Target, the energy transducer TonB of the Acinetobacter calcoaceticus/baumannii complex: MGLKTKSILYNGKEYNYIDKGGISITPWLQLPTIKYDHTLLGNKSSSLIALILIDTEGKVEKVEIVKSYGFTEIDNATIEQIVNNAKSKVWTIKGKPIRFATYQKFVFYPF

Starting nanobody: EVQLVESGGGLVQAGGSLRLSCVASGIDLGDEVVAWYRQPPGNERDWVATITPRGTFYADSVKGRFTVSRDNAKNTLYLQMNSLEPEDTATYYCWDEFEEIWGQGTLVTVSS

A model of the two together, with the target as the first chain:
């Protein structure tokens, strides 16, 4: 059985949403720990959910914050640091590299 | 502790309908990526459908017949299955992507 995919169209480009087969398969070769001002959280945890668009070389092209539970500063730090520092595996269909999209949850603890 | 519990399975004749439920505890399902999978007897688990913050996605074999929805007040994911065929016979599981957990499964048997 081949890998099952669905396409997501974003800004005129096609990104494959790849079902993970019910097994946690991280796409990341490198995923940075996000640096931010921890005092922004006070005594509460915060999280965000990002849709991350990855090119045919495994580079992050775009991070879209889908749900933010916190501060714009943390959202912006996440976008910048993921775009600049994250690297994904190169995924292929029939031997050809593909663009793909994945959701990623980031949890931020005050301690 | 995060748990997912499926229910609503049973025996149904071809052409019939069933609604499966997946009740979550320990997480809020509202923003999660949650999927239904099924395992036919003697076969591997196959993807059925996924609900994400941006929409829903279906395997080609169930598109038009199955609908995923969620009820955030009840913290429950639903799979409405219409026009059931014998090939839909399987144990159905829900799976949460972020927590990487499975439910226990609920058996659906579709008779000719």
């Amino acid at each position: 059985m081949g890998l099952k995919t669905k396409s997501i169209l974003y800004n005129g480009k096609e990104y494959n949403y790849i079902d993970k087969g019910g097994i946690s398969i991280t796409p990341w070769l490198q995923l940075p720990t996000i640096k931010y001002d921890h005092t922004l959280l006070g005594n509460k945890s915060s999280s965000l959910i990002a849709l991350i668009l990855i090119d045919t070389e495994g580079k992050v092209e775009k991070v879209e914050i889908v749900k933010s539970y916190g501060f714009t500063e943390i959202d912006n730090a996440t976008i910048e640091q993921i775009v600049n520092n994250a690297k994904s595996k190169v995924w292929t269909i029939k031997g050809k590299p593909i663009r793909f999209a994945t959701y990623q949850k980031f949890v931020f603890y005050p301690f | 502790e995060v748990q997912l519990v499926e229910s609503g399975g049973g025996l149904v004749q071809a052409g019939g309908s069933l609604r499966l439920s997946c009740v979550a505890s320990g997480i809020d399902l509202g923003d999660e990526v949650v999927a239904w999978y099924r395992q036919p007897p003697g076969n591997e688990r196959d993807w059925v459908a996924t609900i994400t913050p941006r929409g829903t996605f279906y395997a080609d074999s169930v598109k038009g017949r199955f609908t995923v929805s969620r009820d955030n007040a009840k913290n429950t994911l639903y799979l409405q299955m219409n026009s059931l065929e014998p090939e839909d016979t399987a144990t159905y599981y829900c799976w949460d992507e972020f927590e990487e957990i499975w439910g226990q499964g609920t058996l659906v048997t579709v008779s000719s």

The site comprised target strand residues K6–Y10, Y17, I49, V66, K67 and Y103–K105, and loop residues K4, D19–S24 and Y69. The binder reached this lysine-rich surface with all three CDRs and part of its framework. Numbering is sequential along each chain. Every structure and binding outcome here was computed, not measured.

The first variant, E32I/T52S, was flagged as probably looser than its parent, the starting design. In the parent, binder E32 formed a salt bridge with target K105, and binder T52 hydrogen-bonded to and packed against target Y103. The variant had no reliable pose. Isoleucine cannot pair with a charge, a possible cause, but the two mutations were not separated.

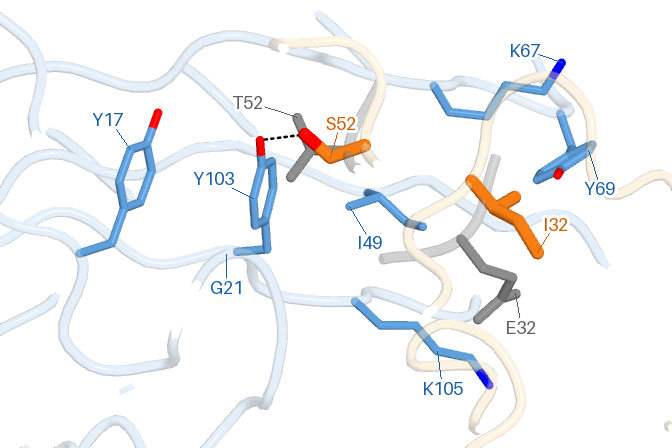
E32I/T52S near target Y103 and K105, with old side chains gray, new ones orange and target residues blue. Only one of the repeated predictions is pictured each time, with dashes for its possible hydrogen bonds; only those that persist from model to model count as bonds in the text.

Once V33W/W95F/E97R was made, the predicted grip became far looser. Binder V33 had rested on target Y103 and binder W95 on target G22, while binder E97 paired with target K20. No dependable pose emerged. Arginine facing a lysine and added bulk at position 33 were both plausible liabilities.

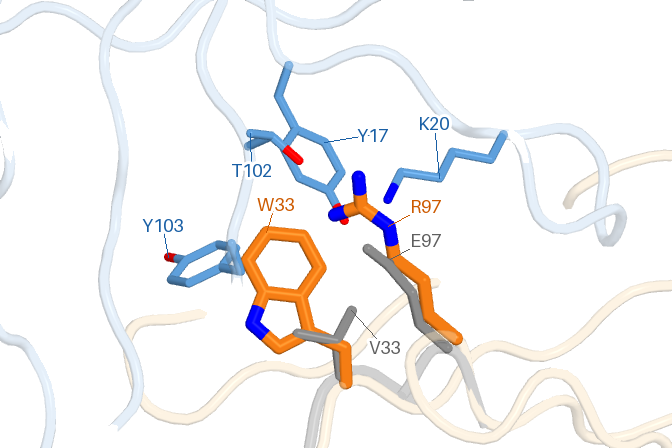
E97R and V33W, laid onto the parent's pose, near target K20 and Y103.

The R54L mutant was expected to bind less avidly than the parent. In CDR2, binder R54 had lain against target V66 and Y103 and formed a salt bridge with target E64. Leucine keeps hydrocarbon bulk but loses charge and hydrogen bonding, which may have mattered, although the mutant could not be placed with confidence.

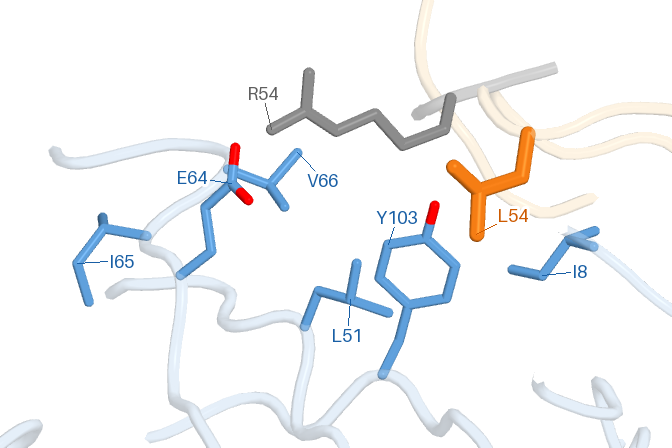
R54L near target E64, V66 and Y103.

For G30D/T50M/F57N, predicted binding improved greatly, and this variant became the parent. Binder G30 had made no steady contact, whereas aspartate formed a salt bridge with target K67. Binder T50 had only grazed target Y17, whereas the longer methionine packed against it and target K6. Position 57 gave up its packing on target K6 and I8. Elsewhere, binder D31 gained a backbone hydrogen bond to target K105, and binder E44 paired with target K4. Better charge pairing probably helped, but no single mutation could be credited.

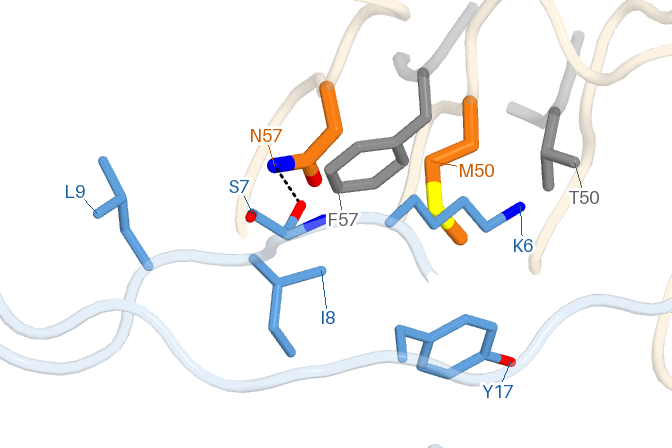
F57N and T50M near target K6, I8 and Y17.

The computed binding call for P53L/N57S/E100S was a loss. Binder P53 had packed on target I49, V66 and K67, and leucine kept only the first two. Binder S57 merely brushed target K6, and binder S100 lost the glutamate's hydrogen bond to target S24. The recently gained bonds of binder D30, D31 and E44 also disappeared, perhaps because the rigid proline had helped seat the loops.

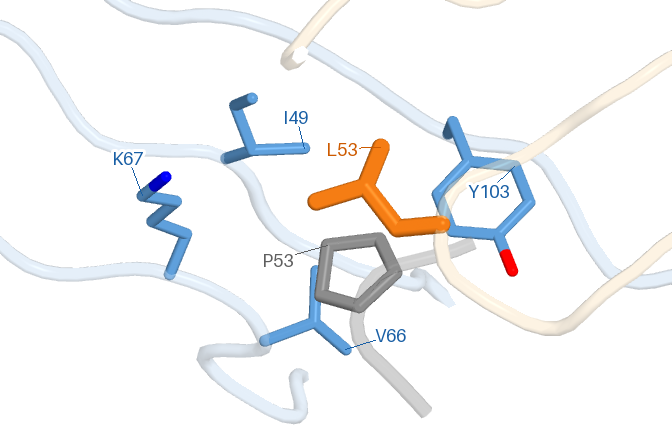
P53L near target I49, V66 and K67.

When T52S/G55N was applied, binding was predicted to strengthen, and this variant became the parent. Binder S52 kept threonine's hydrogen bond and packing with target Y103. Binder G55 had lacked steady contacts, but asparagine packed on target Y10 and hydrogen-bonded to the backbone of target L9, as binder N57 now did too. Amides suit exposed strand backbone, and these bonds may have outweighed the loss of binder D30's salt bridge. Serine at 52 was evidently tolerable here, casting more suspicion on E32I in the first variant.

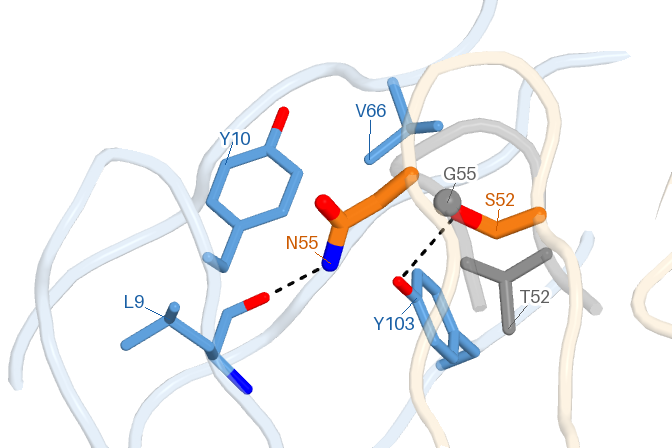
T52S/G55N near target L9, Y10 and Y103.

M50Y/P53I/N57V was flagged as probably far looser than the parent. Binder M50 had packed on target Y17, while tyrosine only grazed target Y103. Binder I53 kept just target I49 of proline's three partners. Binder V57, lacking an amide, lost both target I8 and the L9 backbone, and binder N55 let go of that backbone too. CDR2 thus seemed to need specific fit more than hydrophobic bulk.

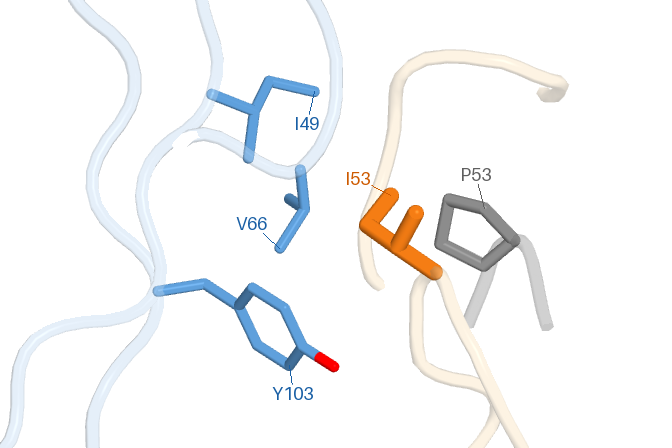
P53I near target I49, V66 and Y103, with the parent laid onto the variant's pose.

With D31E/E97L, the modelled grip loosened sharply. Binder D31 had formed salt bridges with target K67 and K105 and a hydrogen bond with target S47. Binder E97 had hydrogen-bonded to target Y17 and paired with target K20, packing on both. The variant's pose was uncertain. Leucine could make neither polar bond, and the longer acid at 31 may have fitted poorly.

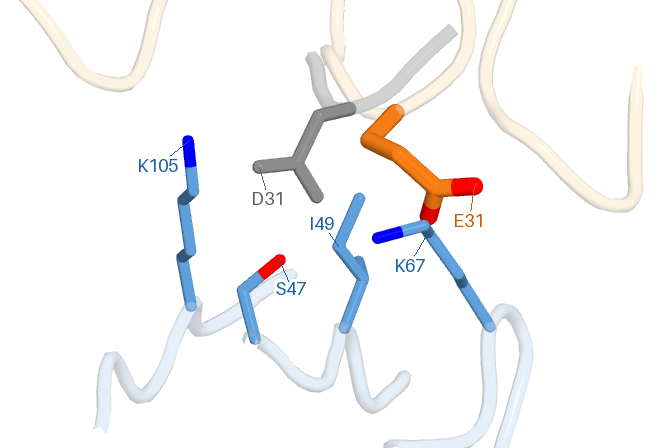
D31E, laid onto the parent's pose, near target S47, K67 and K105.

The N57F/E97D mutant was expected to bind far less avidly. Binder F57 packed on target I8 and Y103, but both asparagine bonds to the target L9 backbone vanished. Binder D97 kept the salt bridge with target K20 yet no longer reached target Y17. Added aromatic packing apparently could not repay these losses.

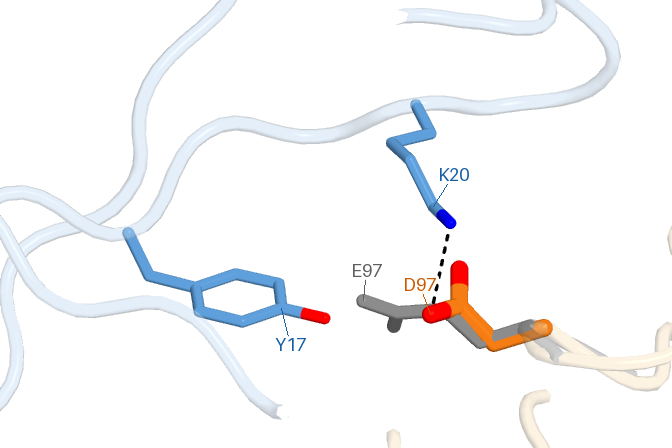
E97D near target Y17 and K20.

For R54G/N57G/F98W, predicted binding deteriorated greatly. Binder R54 by now hardly touched target V66, but binder N57 held target I8 and L9, and binder F98 nestled against target I49 and Y103–K105. No trustworthy pose was found. Two glycines may have slackened CDR2, or tryptophan may have crowded the phenylalanine's site.

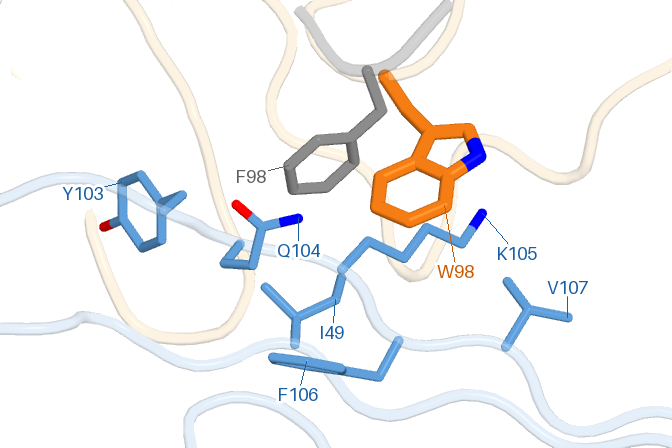
F98W, laid onto the parent's pose, near target I49 and Y103–K105.

The computed call for E100T was a gain, making it the parent. In CDR3, threonine kept the packing on target S24 but lost glutamate's hydrogen bond to it, so the local contacts did not explain the result. Farther away, binder D30 gained a salt bridge and a backbone hydrogen bond with target K67, and binder D31 traded target S47 for Y69, while binder M50 left target Y17. A small shift in pose may have favored CDR1.

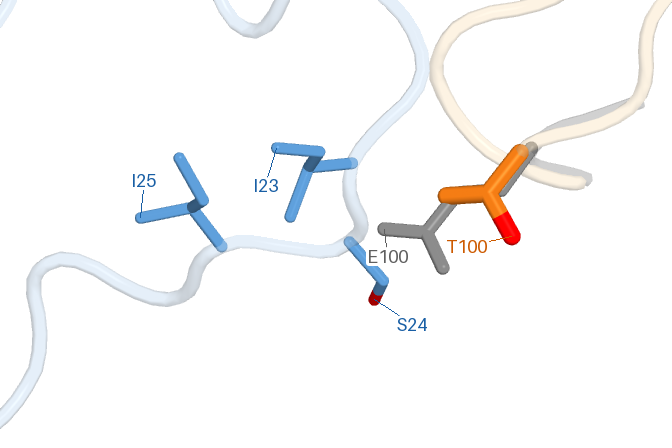
E100T near target I23, S24 and I25.

When D31P was applied, binding was predicted to weaken greatly. Binder D31 had paired with target K67 and hydrogen-bonded to target Y69 and, through backbone, K105. Proline offered only packing on target I49 and K67, and binder P53 lost those same partners. Having neither charge nor backbone NH, proline probably could not sustain CDR1's polar network.

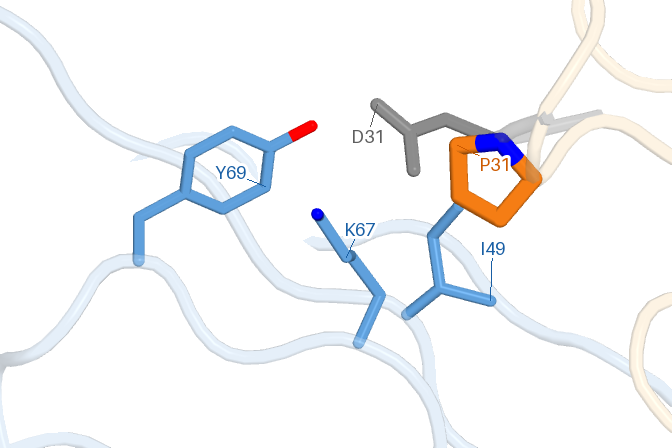
D31P near target I49, K67 and Y69, with the parent laid onto the variant's pose.

V33H was flagged as probably much looser than the parent. Binder V33 had packed on target Y103, and histidine yielded no credible pose. This lone mutation suggested that a larger, more polar side chain fitted badly beside that ring.

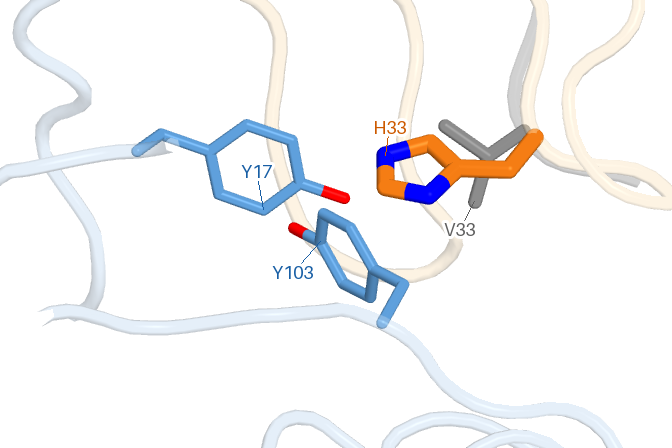
V33H, laid onto the parent's pose, near target Y17 and Y103.

Once V33L/E97P/F98W was made, the expected grip was far weaker. All three binder positions had contacted the target, 33 and 98 at Y103, and 97 at Y17 and K20. The pose was unresolved. Proline removed the acid while both hydrophobic residues grew, and any of these changes might have been responsible.

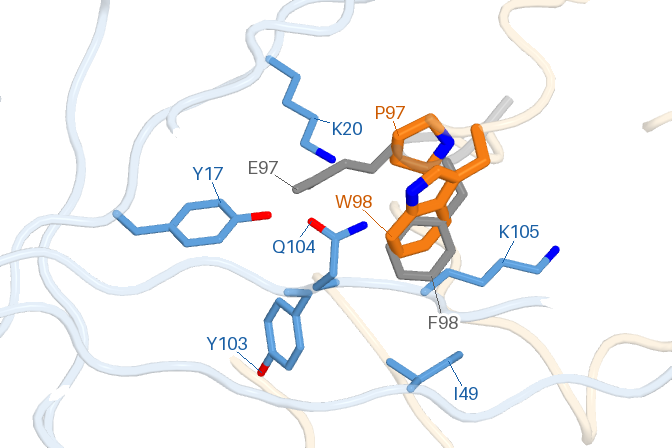
F98W and E97P near target Y17, K20, I49 and Y103.

The V33I/E97D mutant was predicted to bind much less avidly. Binder I33 still packed on target Y103, but binder D97 again kept target K20 while losing Y17, and binder N55 lost its bond to the target L9 backbone. Both E97D variants therefore hinted that glutamate's length mattered, though neither isolated it.

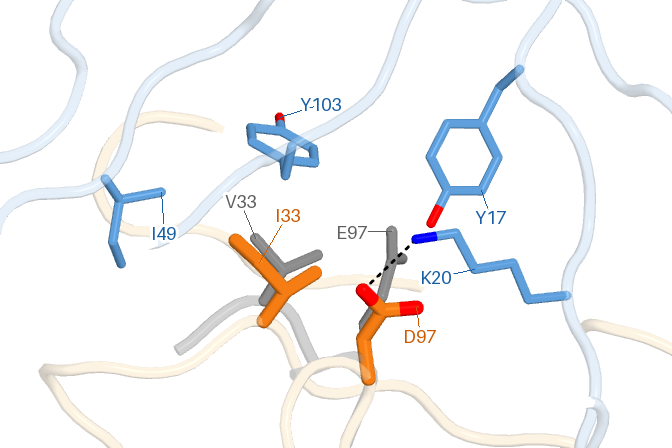
E97D and V33I near target Y17, K20 and Y103.

For D30Y/E97W/T100K, modelled binding deteriorated markedly. Binder Y30 packed on target K67 in place of aspartate's polar bonds. Binder W97 packed on target Y17, T102 and Y103 but abandoned K20, while binder K100 still touched target S24. Trading two salt bridges for rings, and adding positive charge, probably suited this basic surface poorly.

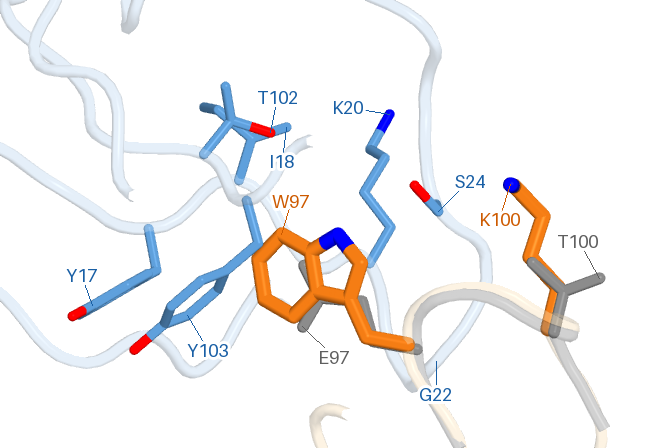
E97W and T100K near target Y17, K20, S24 and Y103.

The best design overall carried G30D/T50M/T52S/G55N/F57N/E100T. Its modelled interface was confident, and its predicted binding was far better than that of the start.

Final nanobody: EVQLVESGGGLVQAGGSLRLSCVASGIDLDDEVVAWYRQPPGNERDWVAMISPRNTNYADSVKGRFTVSRDNAKNTLYLQMNSLEPEDTATYYCWDEFETIWGQGTLVTVSS

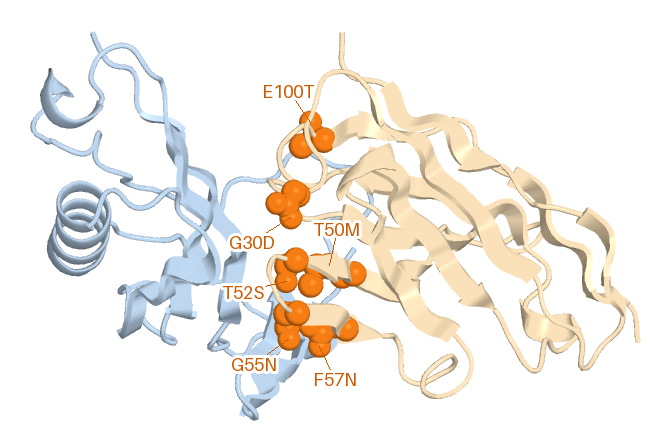
The final complex, with target pale blue, binder pale orange and side chains that differ from the start as orange spheres.

Overall, the predictions favored acids facing the target's lysines: binder D30 and D31 at K67, binder E32 at K105, and binder E97 at K20, where glutamate also reached Y17. They favored close packing around target I49, V66 and Y103 by binder V33, S52, P53 and F98, along with asparagines at binder 55 and 57 for the target L9 backbone and threonine at binder 100 beside target S24.

Single mutations argued against proline at binder 31, histidine at 33 and leucine at 54. Combined mutations argued, less directly, against replacing binder P53 or E97, enlarging V33 or F98, and exchanging polar bonds for hydrophobic bulk.